Shaping a nanobody against a bacterial DUF5619 domain

An arginine on one of the target's helices is the landmark of this site, with an exposed strand running alongside the helix. The target is a bacterial DUF5619 domain-containing protein, and the binder is a nanobody. All structures and binding effects here come from computation, not measurement.

Target sequence: METCVPLRRDMLVNPVDIRVDDPSLDFAAAKKIADEAARRISPDATLLAWFDRKEGAFSPVWGCSGRAKPSWLVYAESRGGNIVIDINDEAYVFVYLG

Starting nanobody: QVQLQESGGGLVQPGGSLRLSCAASGDNFVDFSHGWYRQAPGHQRELVAVKFSDSVELYTESVKGRFTISRDNARKMVYLQMNSLKPEDTAVYYCNALRREPRLGLTVEYDYWGQGTQVTVSS

The predicted pose of the binder on its target:
Amino acid sequence: METCVPLRRDMLVNPVDIRVDDPSLDFAAAKKIADEAARRISPDATLLAWFDRKEGAFSPVWGCSGRAKPSWLVYAESRGGNIVIDINDEAYVFVYLG
Amino acid sequence: QVQLQESGGGLVQPGGSLRLSCAASGDNFVDFSHGWYRQAPGHQRELVAVKFSDSVELYTESVKGRFTISRDNARKMVYLQMNSLKPEDTAVYYCNALRREPRLGLTVEYDYWGQGTQVTVSS
């Protein structure tokens, strides 16, 4: 029986760090901020994957197959994801193709 | 219409500090997010830091912990405090102001740039 690999910062490649000083931050607000940041790096940035630690939610949803990284992160990297937005020390992570 | 003017660049030794300033003209200063970009010769312009609001700011990995972006809304000033400077920080630094607003199912983008200020870090 395998469990999902929890996200660690050292799994992220060249993350762009965002600090949001707002204790009421939710996914919708985090995504809006991440989208803005990604477009400042690449105007054509396309969202590939995301992670929400508070809700324990992520996309895309694949099974946990004993991989060294979370399945959503493996997916994003396999699709060429090259923009990693890290909000509040992995509270929210967004990966874009830019 | 917004005009941006950077100042505060110069020559500094490694480990030194500089504070860049960007004076903004025009209306709606607080409606813009403000960023600093830099460009070294032979390289693409790269993002350094962004002040999205008084409570939201972004730093790239190479400057995190060394640079601090801030702004003074009353004076329409944007600042970049650069500490622990390294030779790889040598570049022309540009102030940027960006505002997006929806219009009839489209998004209009207002994107303004300053002329740049040279920062040189040499041993």

Numbering runs sequentially along each chain, without an antibody scheme. The nanobody's CDR2 loop pairs backbone to backbone with the target strand at Asp17, Arg19 and Asp21, while several nanobody side chains surround the landmark, Arg40. Every replacement is in the nanobody, and each design is compared with the working design, the best so far.

Q: Consider G35K, in CDR1, where the glycine only grazes target Arg40. Does it raise, lower, or preserve predicted binding?

A: Lowers it greatly, and no reliable pose emerges. Lysine probably brings both bulk and positive charge too near the arginine.

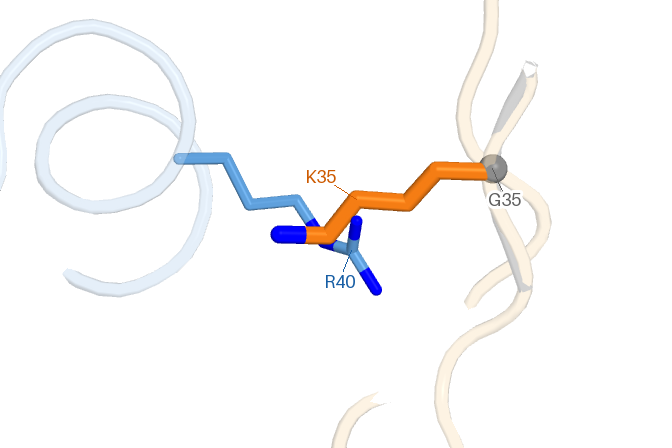
G35K beside target Arg40, with the old residue gray, the new one orange and the target blue. Here and below, any dashes link polar atoms that lie close in one sampled model; the text counts only contacts that most of the models share.

Q: In CDR3, Leu98 rests on target Arg40, and Arg100 lies against the like-charged target Arg39. Is L98Y+R100Q likely to gain or lose affinity?

A: Likely to lose it, with no dependable pose. Glutamine should ease the repulsion, but the tyrosine ring may crowd Arg40. Neither replacement can be blamed alone.

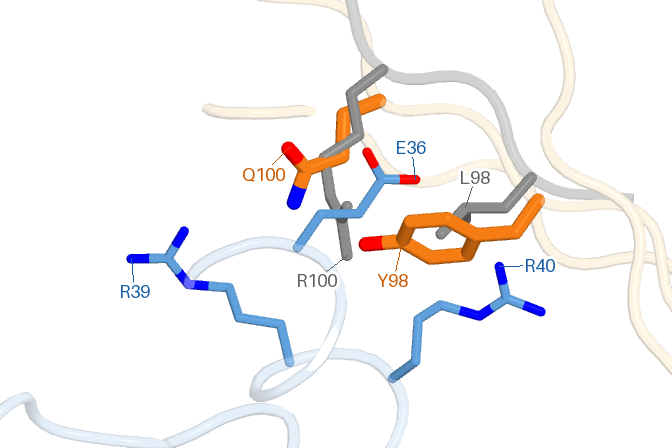
L98Y+R100Q with target Glu36, Arg39 and Arg40.

Q: Ser33 in CDR1 hydrogen-bonds to target Arg40 through both backbone and side chain. What's the predicted effect of S33N?

A: Strongly negative. The complex cannot be modelled with confidence. Asparagine can also hydrogen-bond, so its larger size is the likelier problem.

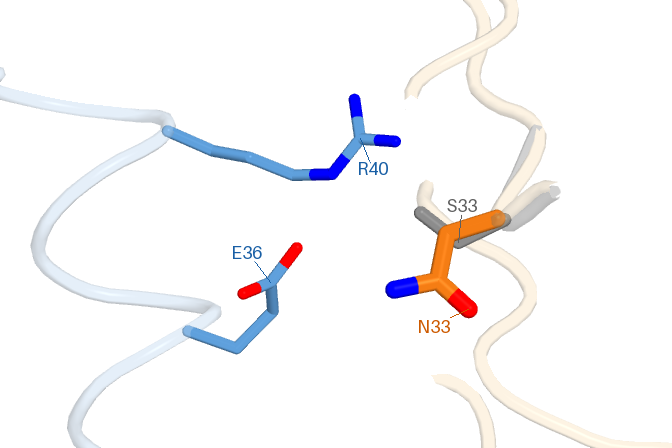
S33N with target Glu36 and Arg40.

Q: In CDR2, Leu58 nestles against target Val16, Ile18 and Ala37, and Tyr59 pairs its backbone with target Asp17. Does L58S+Y59F raise, lower, or preserve modelled binding?

A: Lowers it, leaving the pose uncertain. Serine would cover that hydrophobic patch poorly, though the loss of tyrosine's hydroxyl may also contribute.

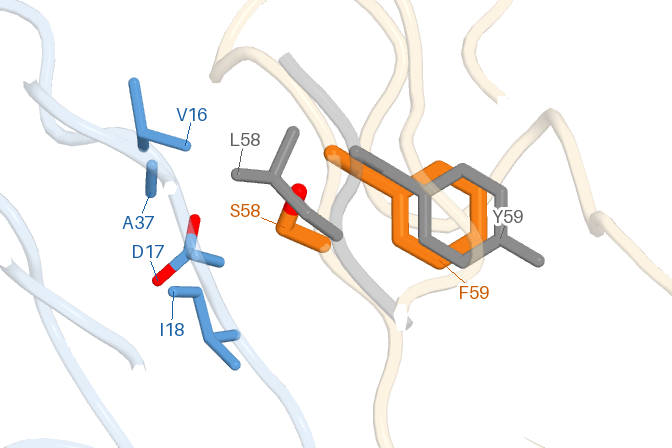
L58S+Y59F with target Val16, Asp17, Ile18 and Ala37.

Q: Glu57 in CDR2 shares a backbone hydrogen bond with target Arg19. Is E57T predicted to favour binding or disfavour it?

A: To favour it strongly, and this becomes the working design. Thr57 keeps the backbone bond, while nanobody Tyr37 and Asn96 lose their hydrogen bonds to target Arg40. The contacts do not explain the gain, but threonine's preference for strands may steady the pairing.

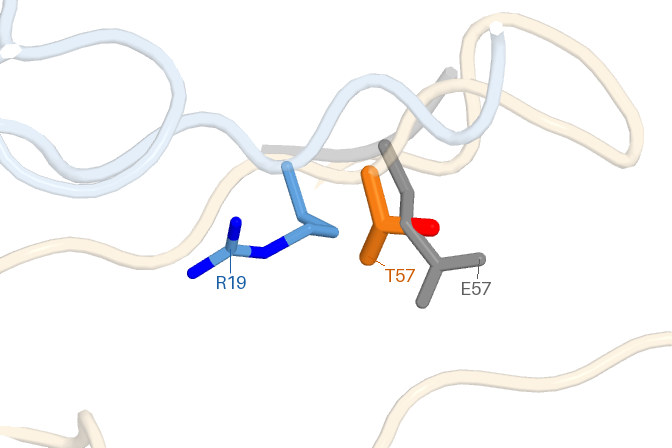
E57T with target Arg19.

Q: Consider L58I, at the leucine that covers target Val16, Ile18 and Ala37. What happens to computed binding?

A: It drops sharply, and no trustworthy pose is found. The two residues are isomers, so this hydrophobic patch seems sensitive to shape.

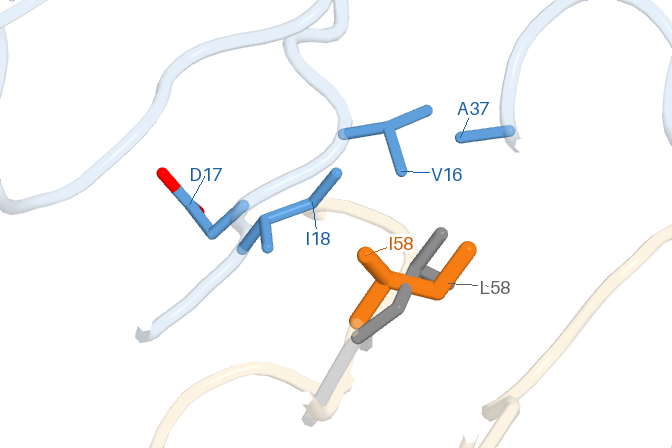
L58I with target Val16, Asp17, Ile18 and Ala37.

Q: Phe52 in CDR2 leans on target Glu36, Ala37 and Arg40, and Leu58 covers the neighbouring patch. Is F52Q+L58V likely to gain or lose affinity?

A: Likely to gain it, and both replacements are carried forward. Gln52 touches Glu36 and hydrogen-bonds to the backbone of Ala37, while Val58 contacts only target Ile18. Nanobody Leu47 now reaches Arg40, and Leu98 slips away from it. A polar side chain may suit this charged helix face, but the credit belongs to the pair.

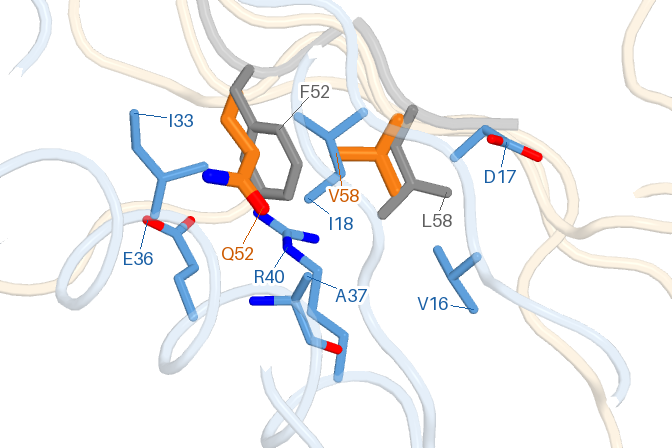
F52Q+L58V with target Ile18, Glu36, Ala37 and Arg40 among the residues shown.

Q: Val50 in CDR2 sits against target Arg40. What's the expected effect of V50Y on binding?

A: Strongly negative. Tyr50 still touches Arg40 and nanobody Leu98 regains contact with it, but Leu47 loses its own. Nanobody Gln52 gives up its bond to target Ala37 and meets target Ile33. The ring probably displaces its neighbours.

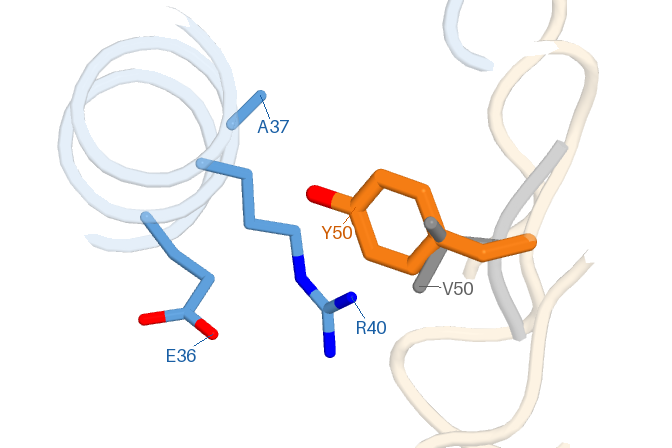
V50Y with target Glu36, Ala37 and Arg40.

Q: Ser33 now only brushes target Glu36 and Arg40. In this setting, does S33N raise, lower, or preserve predicted binding?

A: Lowers it greatly, again without a credible pose. Even a lightly touching serine may occupy a space too tight for anything larger.

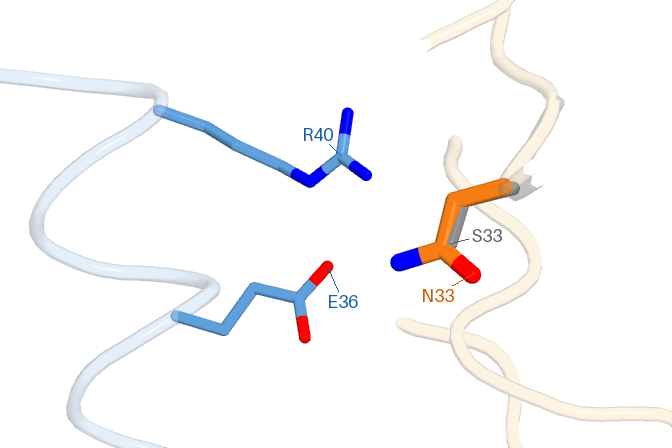
S33N in the updated nanobody, with target Glu36 and Arg40.

Q: Tyr59 meets target Asp17 through a backbone hydrogen bond. Does Y59R favour or disfavour modelled binding?

A: Disfavours it. The backbone bond survives, but Arg59 forms no salt bridge with Asp17. Nanobody Val58 gains contact with target Ala37, Lys64 presses on the like-charged target Arg9, and Asn96 bonds to target Arg40 again. Extra positive charge near Arg9 may be unwelcome, though the contacts give no clear cause.

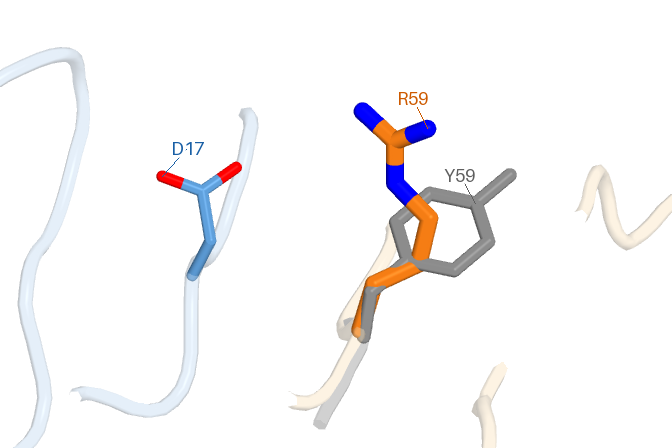
Y59R with target Asp17.

Q: Consider L98D, at a leucine that now scarcely reaches target Arg40. Does it raise, lower, or preserve predicted binding?

A: Raises it, and Asp98 joins the working design. It forms a salt bridge with Arg40. Nanobody Gln52 also adds hydrogen bonds to Arg40 and the backbone of target Ile33, and settles against target Ala37. The opposite charge probably holds the arginine where other residues can engage it.

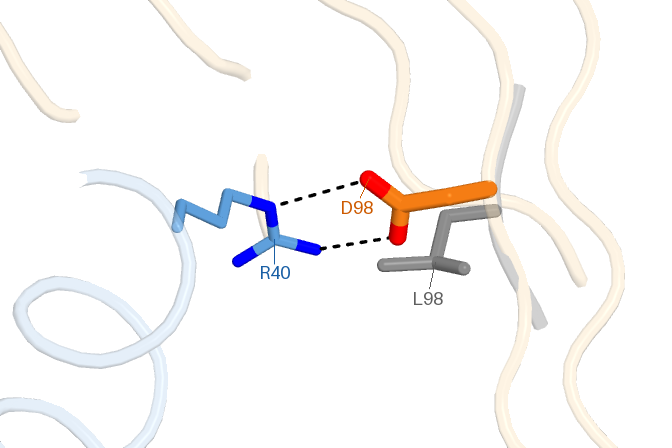
L98D with target Arg40.

Q: Ser55 in CDR2 touches target Asp21 and pairs with its backbone. Is S55N likely to gain or lose affinity?

A: Likely neither, so serine stays. Asn55 keeps those contacts and adds a hydrogen bond to the Asp21 backbone, while nanobody Glu61 bonds to the backbone of target Asn14. Such bonds may merely replace ones made with water.

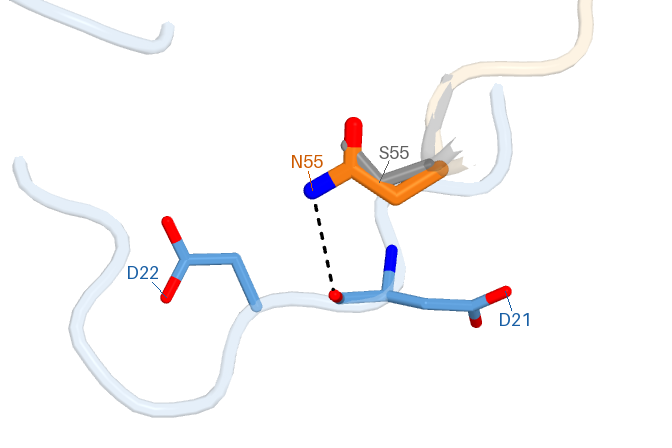
S55N with target Asp21 and Asp22.

Q: Ser33 once more hydrogen-bonds to target Arg40. What's the computed effect of S33Y on binding?

A: Strongly negative, with no convincing placement of the nanobody. Tyrosine retains a hydroxyl, but on a ring that probably cannot fit.

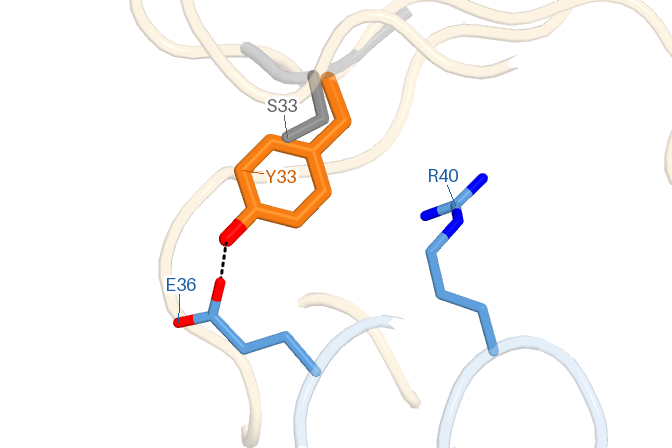
S33Y with target Glu36 and Arg40.

Q: Does S33Q, replacing that same partner of target Arg40, raise, lower, or preserve expected binding?

A: Lowers it greatly, and the pose is unresolved. Flexible glutamine fares like asparagine and tyrosine, which points to size as the shared obstacle.

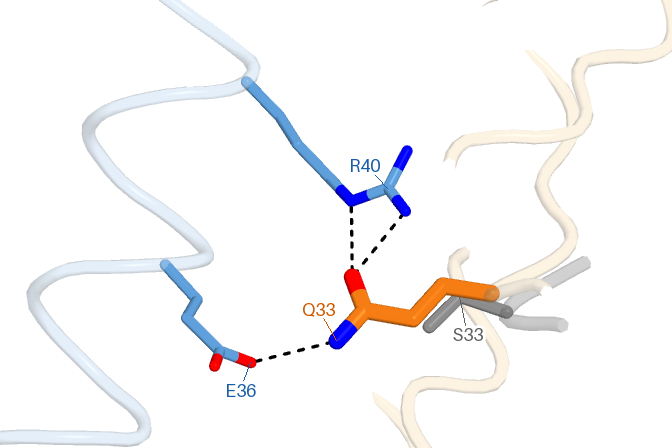
S33Q with target Glu36 and Arg40.

Q: Val56 in CDR2 tucks against target Val20 and Ile33. Is V56Y predicted to favour binding or disfavour it?

A: To disfavour it strongly, with no secure pose. The hydrophobic niche between strand and helix seems too small for an aromatic ring.

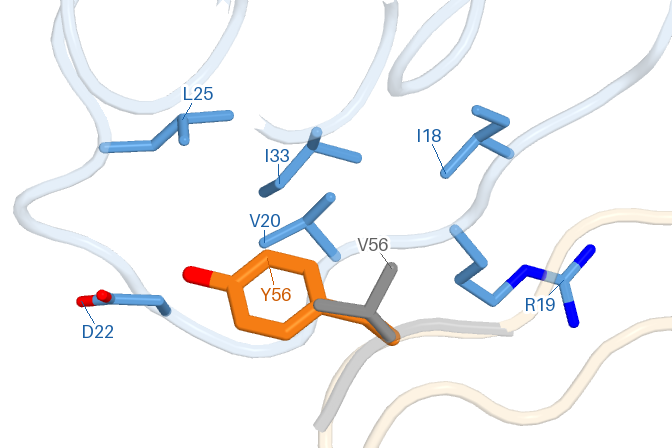
V56Y among target residues including Ile18, Val20, Leu25 and Ile33.

Q: Consider V58H, where the valine rests on target Ile18. What happens to modelled binding?

A: It falls steeply, and the nanobody adopts a different pose. There His58 touches target Asp44, Leu97 and Gly98, and hydrogen-bonds to target Thr46 and the Asp44 backbone. These contacts lie outside the original site, whose hydrophobic patch probably cannot accommodate a polar ring.

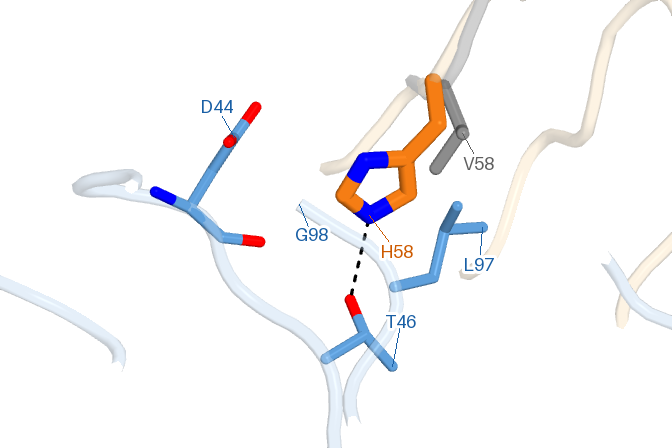
V58H with target Asp44, Thr46, Leu97 and Gly98.

Q: Tyr59 still pairs with the backbone of target Asp17. Is Y59L likely to gain or lose affinity?

A: Affinity probably holds, and tyrosine stays. Leu59 keeps the pairing. Nanobody Ser33 gains a hydrogen bond to target Glu36, while Gln52 loses packing against target Ala37 and Arg40. The aromatic ring appears dispensable, although the arginine result suggests that not every side chain will do.

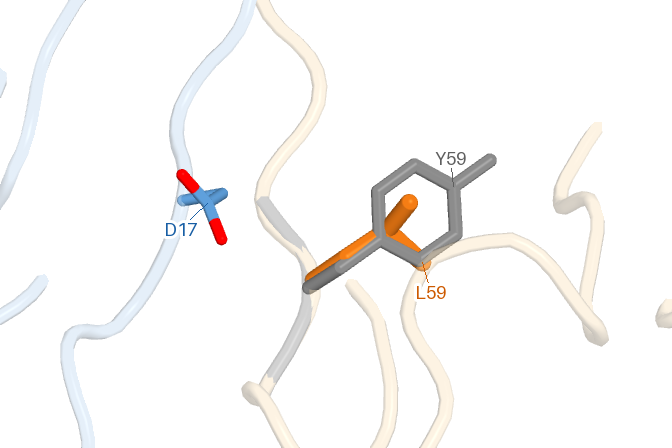
Y59L with target Asp17.

Q: What's the predicted effect of S55D, at the serine that lies against target Asp21 and pairs with its backbone?

A: Strongly negative, and no clear pose results. Similarly sized asparagine is tolerated, so repulsion between the two aspartates is the likely cause.

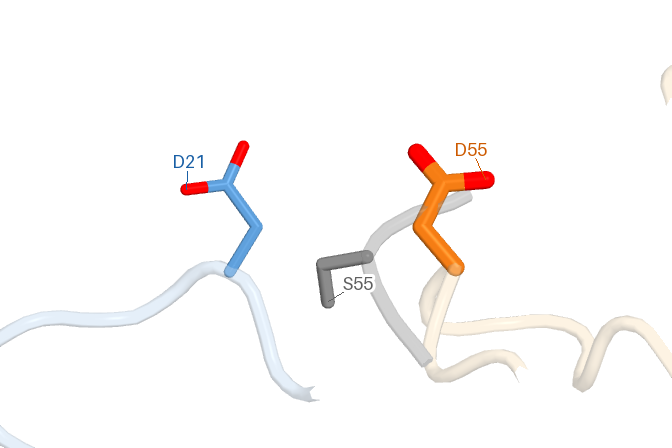
S55D with target Asp21.

Q: Val56 contacts target Val20 and Ile33, and Val58 contacts target Ile18. Does V56Y+V58Y raise, lower, or preserve computed binding?

A: Lowers it greatly, with no pose that can be trusted. V56Y alone already does this, so the share of Tyr58 is unknown. Both rings probably overfill the space between strand and helix.

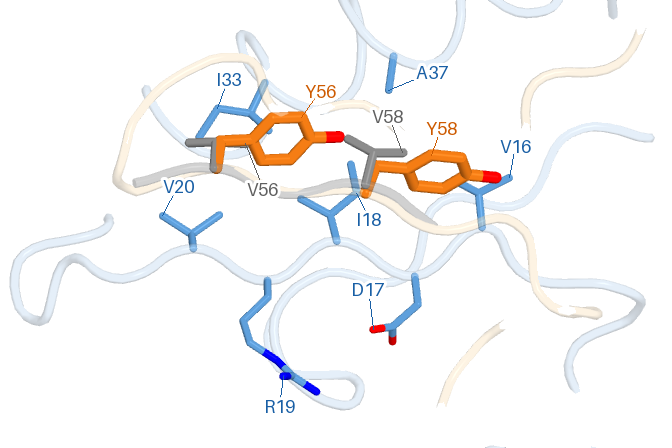
V56Y+V58Y with target Val16, Ile18, Val20, Ile33 and Ala37 among the residues shown.

The best design overall carries F52Q+E57T+L58V+L98D. It is predicted to bind far better than the starting nanobody, and its interface is modelled with confidence.

Final nanobody: QVQLQESGGGLVQPGGSLRLSCAASGDNFVDFSHGWYRQAPGHQRELVAVKQSDSVTVYTESVKGRFTISRDNARKMVYLQMNSLKPEDTAVYYCNADRREPRLGLTVEYDYWGQGTQVTVSS

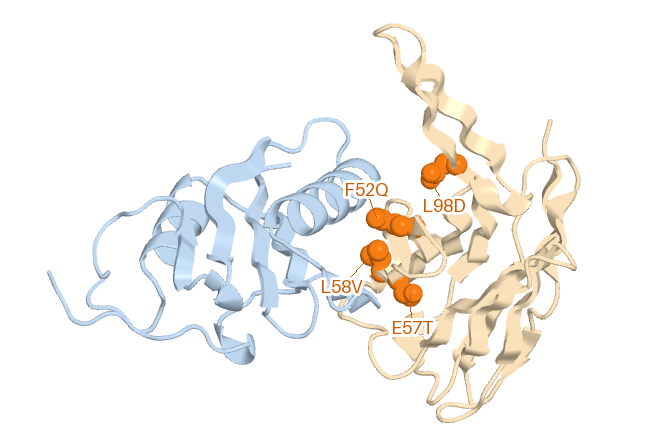
The whole final complex, with the target pale blue, the nanobody pale orange and the replaced side chains as orange spheres.

On the helix, the predictions favour surrounding target Arg40 with modestly sized partners. Nanobody Asp98 supplies the opposite charge, Ser33 and Gln52 supply hydrogen bonds, and Leu47 and Val50 supply packing. Gln52 also bonds to the helix backbone, though it is only tested together with Val58.

Along the strand, the predictions favour backbone pairing from nanobody positions 55, 57 and 59 to target Asp21, Arg19 and Asp17, backed by a salt bridge from nanobody Lys64 to Asp17. Position 55 suits neutral serine or asparagine, 57 prefers threonine to glutamate, and 59 accepts tyrosine or leucine. Between them, compact valines at 56 and 58 meet the target's hydrophobic Val20, Ile33 and Ile18.

In the nanobody, the predictions argue against enlarging Ser33, and against lysine at 35, tyrosine at 50 or 56, aspartate at 55, isoleucine or histidine at 58, and arginine at 59. They favour a close fit and matched charge over added bulk.